# Fitting a minibinder to a PIN domain-containing protein

This site on a PIN domain-containing protein poses a mixed chemical problem. Aromatic and aliphatic side chains from a helix and neighbouring strands lie among lysines, arginines and acidic residues. A binder has to cover the nonpolar surface while leaving the charged groups with either water or a partner.

The target sequence: MKRRGGEHAPPLRVFVLDCEALSLAVRGDRKMIAWLDLAARGEAEVVTSPMTLVEAYDCRMTEQRWDWVLSRLKVADIGKDEARQARRLLADTKLHGHKYAIDAVLAVVARQQQGQVTVFASDVDDLEKLVPDTVVVKKV

The starting binder, 64 residues long: SREERRRRQLAQILDLFEAFPRVARESGGRLVFRNSSGEELTPEEAAEAFLDNDDDDVSIELLQ

Backbone model:
Amino acid sequence: MKRRGGEHAPPLRVFVLDCEALSLAVRGDRKMIAWLDLAARGEAEVVTSPMTLVEAYDCRMTEQRWDWVLSRLKVADIGKDEARQARRLLADTKLHGHKYAIDAVLAVVARQQQGQVTVFASDVDDLEKLVPDTVVVKKV
Amino acid sequence: SREERRRRQLAQILDLFEAFPRVARESGGRLVFRNSSGEELTPEEAAEAFLDNDDDDVSIELLQ
């Protein structure tokens, strides 16, 4: 347990959303919305990558719906170092970047978080290859 | 081992499912966890269902 002056109680829990989880939230999926509402009430952070945000775009959804969802999450910063880490993950797991680039970046985001991390994802097997076993992957 | 991984993950998720009802009560509500059949789940049952990643998943309801 960390102890320091100046630390307020950080979130002990982080939810990381893949494209499908984010899309469900934007479409108003009841279960996904409930998780977001609980996170806001229950001291969990909700995070995604900028590539996941772009991948989840659906032109049929209103800006109001997007604004509601985006107000409930943090988009992680991804730069050269994160890209290098994602490339390393793909190499180590023998996954092809053409197909898995966005999942690899999301896995880097998940690996950078402090506390108990749950990744909400459509393809559990793919994400489980990319994150350590301390990260729970929940199927959506 | 796989059993140790499952145990650790279950403990982590159980902590989650025990924490949210406490936060809801502080706001004047009550959280209820249900399976796909509508049956109310204990936090332990909800945590196990959550980790099993099957069609009989967990829904969450805030009751006032």

All structures and outcomes here are computed rather than measured, with each effect drawn from a comparison of predicted interfaces.

At the start, the binder's first helix runs from target E128 and D133, past target F15, to target R41. Its second helix sets F50 against target W35, T118, F120 and K138, and both of its strands reach target L38. Each mutant is made from the best design so far, called the template, and compared with it. Replacements carry forward only when a mutant becomes the new template.

## The helices and the loop after helix 2

On the matter of L16Q with F50A, predicted binding suffers greatly. In the template, binder L16 on helix 1 lies against target R13 and F15, while binder F50 fills the space between target W35 and F120. The mutant has no reliably placed complex, so its contacts cannot be read. Making one side chain polar and truncating the other plausibly removes too much nonpolar contact, though their shares cannot be separated.

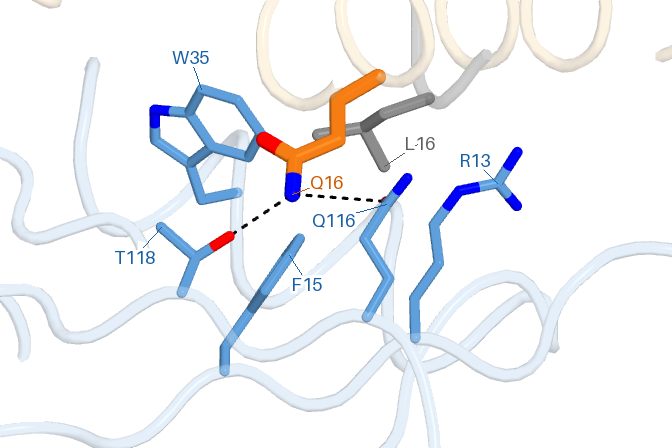
Binder L16Q near target R13, F15 and W35, with the old side chain in gray, the new one in orange and target residues in blue. The close-ups each come from a single predicted structure, whose polar contacts are dashed; a bond that most other predictions lack is treated as absent in the text.

Carrying S27Q, the binder is expected to attach more firmly, and this mutant becomes the template. The serine on helix 1 only grazes target R41, whereas glutamine forms a hydrogen bond with it. The extra reach apparently outweighs the loss of contact between binder F20 and target W35, and between binder V23 and target R41.

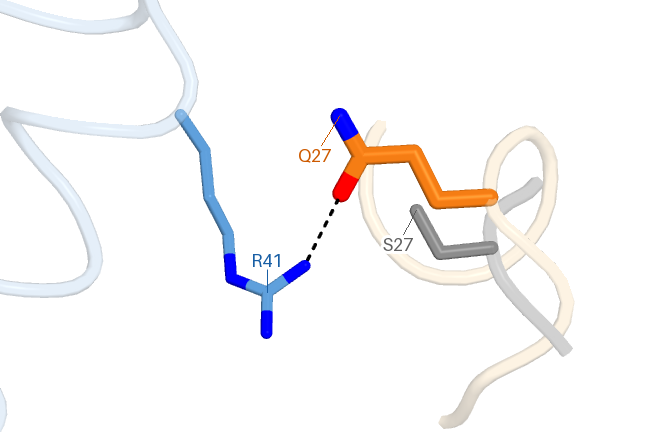
Binder S27Q beside target R41.

With N53Y, the design is predicted to be a far weaker binder than the template. The asparagine, in the loop after helix 2, hydrogen-bonds to the backbone of target V137 and K139 and rests against target K138 and K139. Tyrosine leans on target V124 and K139 without those bonds. Its ring is probably too bulky for a place where a small amide approaches the backbone.

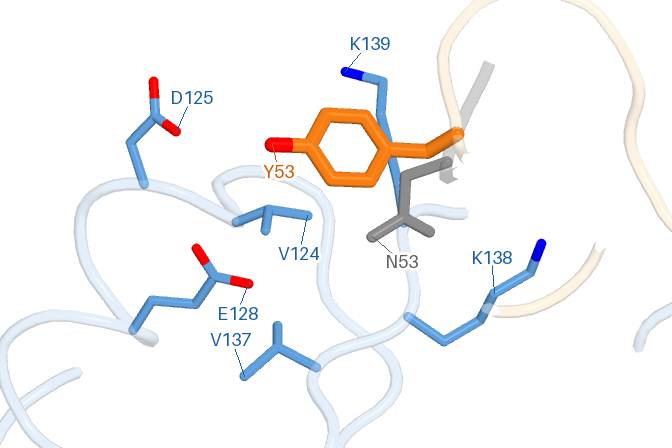
Binder N53Y among target V124, V137, K138 and K139.

As for F20Y with R22H, modelled binding suffers badly. Binder F20, on helix 1, touches target F15, L38 and E43, but tyrosine keeps only L38. Binder R22 has no lasting partner, and histidine merely brushes target E43. A hydroxyl that fits poorly in a largely nonpolar spot is the likelier cause, although the pair does not isolate it.

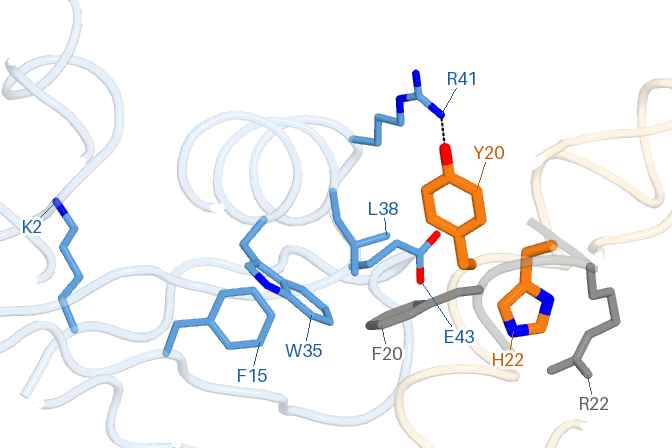
Binder F20Y and R22H with target F15, W35, L38 and E43.

Carrying V32S and N53D, the binder is expected to attach less firmly. Binder position 32, on strand 1, makes no steady target contact in either form. Aspartate at binder position 53 loses the backbone hydrogen bonds and scarcely reaches target K139. It has asparagine's shape but cannot donate to a backbone carbonyl, which may explain the decline, though serine could also weaken the binder's strand.

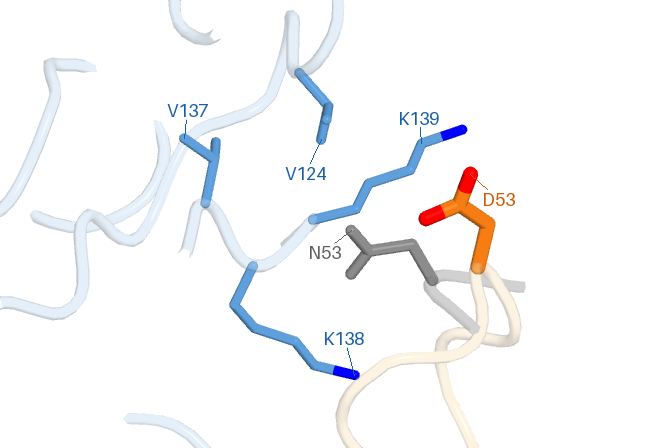
Binder N53D beside target V137, K138 and K139.

With R5L, the design is predicted to bind much as the template does. The arginine, early in helix 1, forms a salt bridge with target D133, and leucine still touches that residue without the charge. The bridge from binder R8 to target D133 also goes, as does a hydrogen bond from binder Q9 to the target V135 backbone. These peripheral polar contacts seem to add little, perhaps because water competes for them.

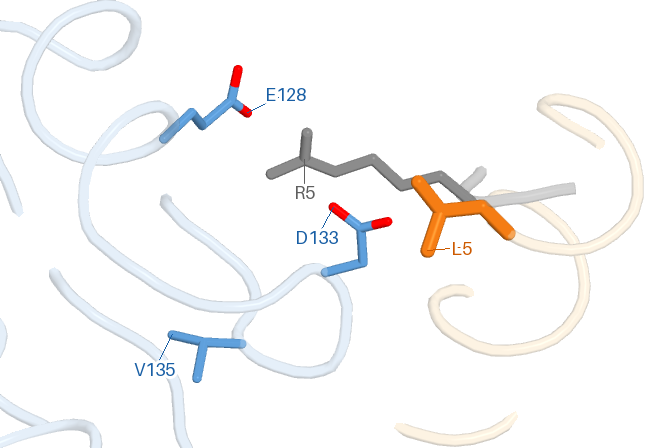
Binder R5L near target E128, D133 and V135.

On the matter of R8Q, L16V, F20Y and F50Y together, computed binding suffers severely. In the template, binder R8 pairs with target D133, and the other three residues cover the surface around target F15, W35, L38 and F120. No dependable binding position emerges for the mutant. A shorter aliphatic side chain and added hydroxyls may spoil the nonpolar fit, but no single replacement can be blamed.

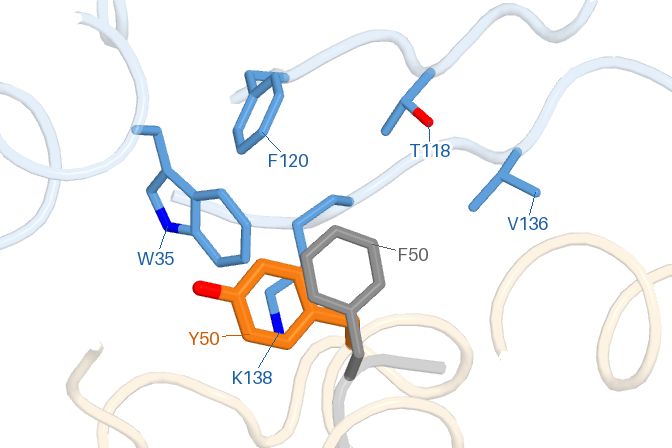
Binder F50Y, with the mutant laid onto the template's pose, near target W35, T118, F120 and K138.

## The surface around target W35 and F15

Carrying I60P, the binder is expected to attach more firmly, and the mutant becomes the template. On strand 2, proline meets target A34, W35 and L38, just as isoleucine does, so the contacts do not explain the gain. Proline restricts the backbone and may hold this segment in a shape that suits the target helix.

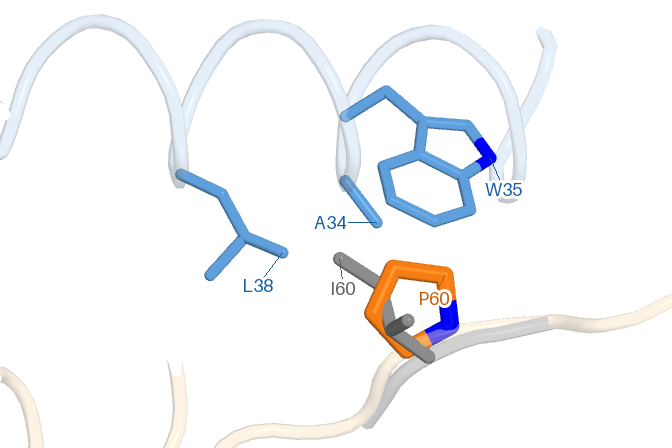
Binder I60P against target A34, W35 and L38.

With F20M and P60E, the design is predicted to be a much weaker binder than the template. Methionine keeps target W35 and L38 but loses the ring's contacts with target F15 and E43. Glutamate hardly touches target A34 and W35 and leaves L38, while binder D57 loses its salt bridge to target K31. A carboxylate is costly to bury against nonpolar groups, although either replacement could contribute.

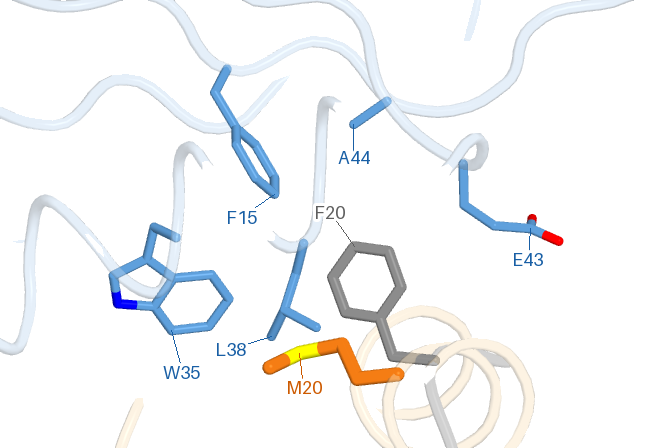
Binder F20M among target F15, W35, L38 and E43.

As for F50V alone, predicted binding suffers greatly. Phenylalanine spans target W35, T118, F120 and K138, whereas valine reaches only K138 and loses the backbone hydrogen bond to it. Binder N53 also lets go of target K138. This mutant isolates binder position 50 and suggests that hydrophobicity is insufficient there without the size to span the site.

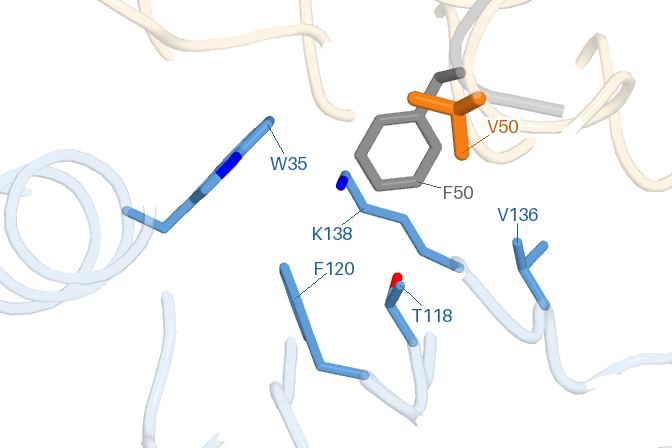
Binder F50V among target W35, T118, F120 and K138.

Carrying Q9R and L16R, the binder is expected to attach far less firmly. Binder position 9, on helix 1, trades a hydrogen bond to the target D133 backbone and contact with target V136 for a salt bridge to target E128. Binder position 16 leaves target R13 and F15 for target Q116, V136 and the backbone of V117 and T134, and the whole binder shifts. Arginine may be repelled by target R13, and the new polar contacts evidently do not compensate for the displaced fit.

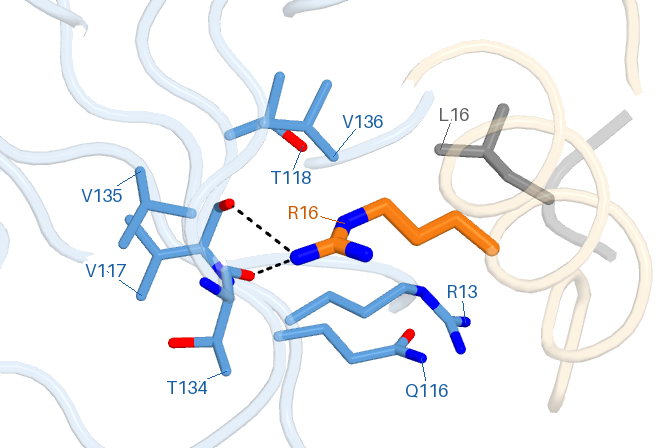
Binder L16R with target R13, Q116, V117, T134 and V136.

## Strand 1 and helix 1

With F33I, the design is predicted to be a weaker binder than the template. The phenylalanine reaches from strand 1 to target W35, while the shorter isoleucine finds no lasting partner. Binder D57 also loses its bridge to target K31, and binder N53 its hydrogen bond to target K138. The ring probably helps to enclose the tryptophan and may support the binder's loop.

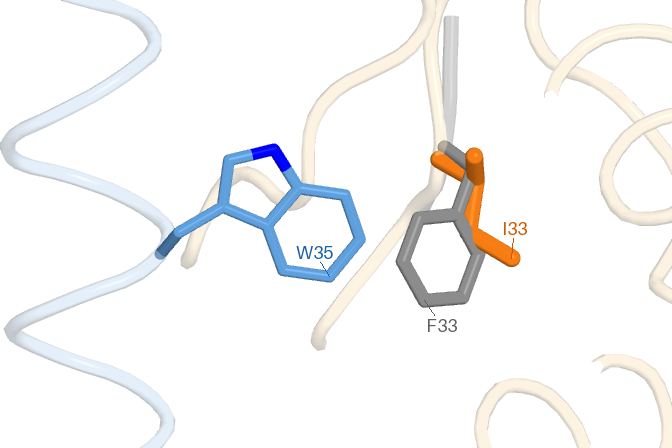
Binder F33I beside target W35.

On the matter of R22Y with L31A, modelled binding suffers. Binder position 22 has no consistent target contact before or after. Binder L31, on strand 1, touches target L38, which alanine fails to reach. Binder F20 also parts from target F15, and binder D57 from target K31. A gap left by the leucine is a reasonable explanation, though a role for the tyrosine cannot be excluded.

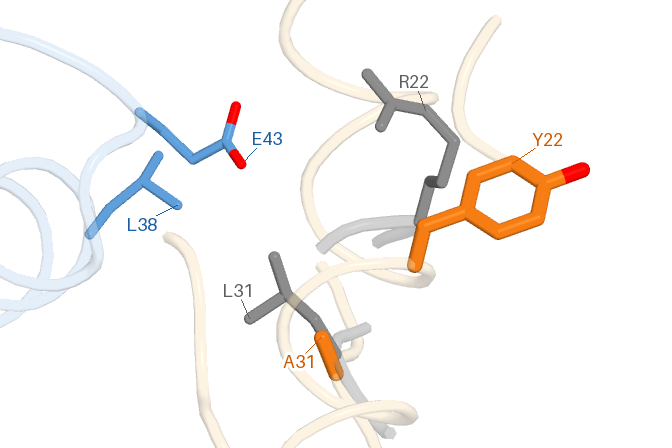
Binder R22Y and L31A with target L38 and E43.

Carrying R8Y, the binder is expected to attach about as firmly as before, so the template stays. A salt bridge to target D133 gives way to ring contact with target T134. Hydrogen bonds from binder Q12 to target V117 and from binder N53 to target K138 also disappear. As at binder position 5, charge pairing at this end of helix 1 looks dispensable.

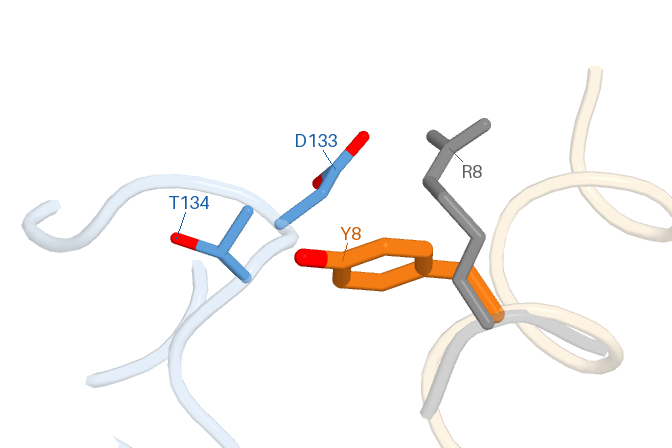
Binder R8Y near target D133 and T134.

With L16M and R30T, the design is predicted to be a stronger binder than the template, and takes its place. Methionine keeps leucine's contacts with target R13 and F15, and binder position 30, on strand 1, stays off the target. Binder F20 gains contact with target R13, while binder Q12 loses its bond to the target V117 backbone. The flexible, nonpolar methionine may settle in better, or threonine may favor the strand conformation.

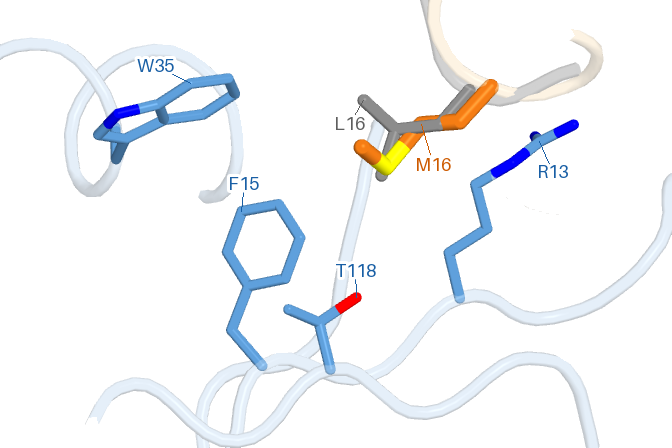
Binder L16M with target R13, F15, W35 and T118.

## Strand 2 and the region around target K31

As for A49L with S59T, computed binding improves, and both join the template. Binder position 49, on helix 2, still only skims target K138, and threonine on strand 2 rests on target K31 as serine does. Binder N53 even loses its bond to the target V137 backbone and its packing against target K138 and K139. The contacts leave the gain unexplained, although β-branched threonine may steady the strand.

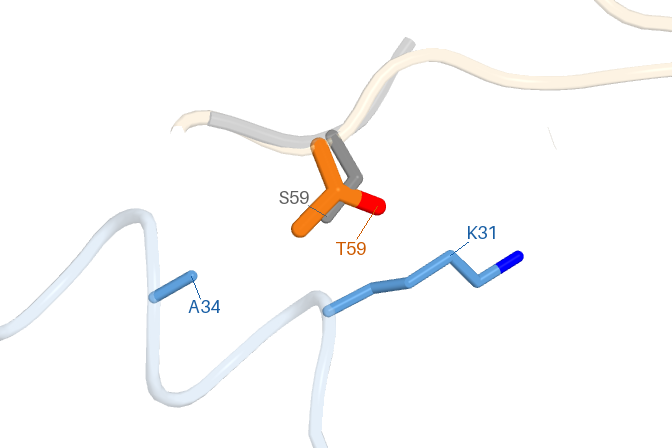
Binder S59T near target K31 and A34.

Carrying V58A and P60I, the binder is expected to attach far less firmly. Binder position 58, on strand 2, remains at the fringe of target W35, and isoleucine meets target A34, W35 and L38 as proline does. Binder N53 recovers its lost contacts, so the list of partners again offers no explanation. Undoing the earlier proline gain probably costs something, and the smaller alanine may loosen the binder's own packing.

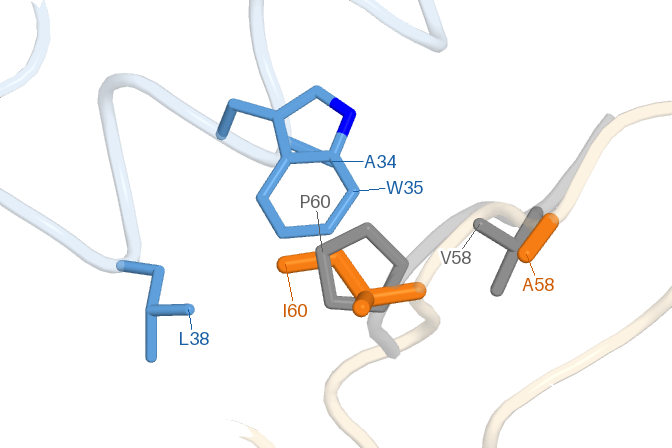
Binder P60I and V58A against target A34, W35 and L38.

With S36D, S37R, E44R and T59Y, the design is predicted to be a stronger binder and becomes the template. In the loop after strand 1, binder D36 forms a salt bridge to target K31, where serine has no partner. Binder Y59 keeps threonine's contact with target K31, extends over target R30 and A34, and hydrogen-bonds to that arginine. Binder positions 37, in the loop, and 44, on helix 2, remain without steady target contacts.

Elsewhere, backbone hydrogen bonds appear from binder Q12 to target Q116 and from binder V58 to target W35. The one from binder F50 to target K138 goes, along with the bridge from binder D15 to target R13. An acid and a broad polar ring both suit this basic patch, but neither can be credited alone.

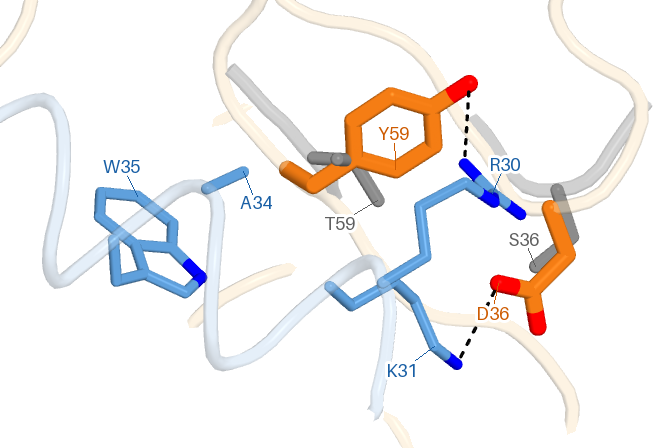
Binder T59Y and S36D with target R30, K31, A34 and W35.

## The whole interface

This last template is the best design overall, and its confidently modelled interface is predicted to bind far better than the starting one. It carries L16M, S27Q, R30T, S36D, S37R, E44R, A49L, S59Y and I60P.

Its sequence: SREERRRRQLAQILDMFEAFPRVAREQGGTLVFRNDRGEELTPREAAELFLDNDDDDVYPELLQ

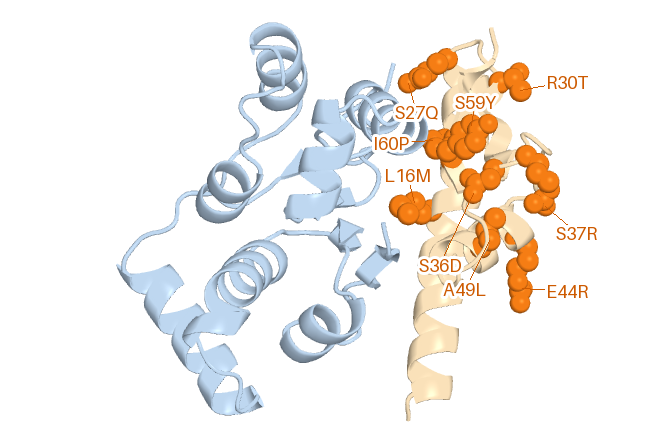
The whole final complex, with the target in pale blue, the binder in pale orange and side chains that differ from the start as orange spheres.

The predictions favor a binder that covers the nonpolar surface around target W35, L38 and F120 closely. The clearest needs are phenylalanine at binder positions 50 and 33 and proline at 60, each supported by a single replacement. Combined replacements also point, less certainly, to phenylalanine at binder position 20, leucine at 31 and methionine or leucine at 16.

Around that core, the predictions favor glutamine at binder position 27, although its bond to target R41 is absent from the final interface, and asparagine at binder position 53, next to the target backbone. Aspartate at binder position 36 and tyrosine at 59 appear to suit target R30 and K31. Binder positions 5 and 8 each tolerate losing their charge.

The changes to avoid, by these predictions, are shrinking the core side chains, adding charges or hydroxyls to them, and putting a bulky ring at binder position 53.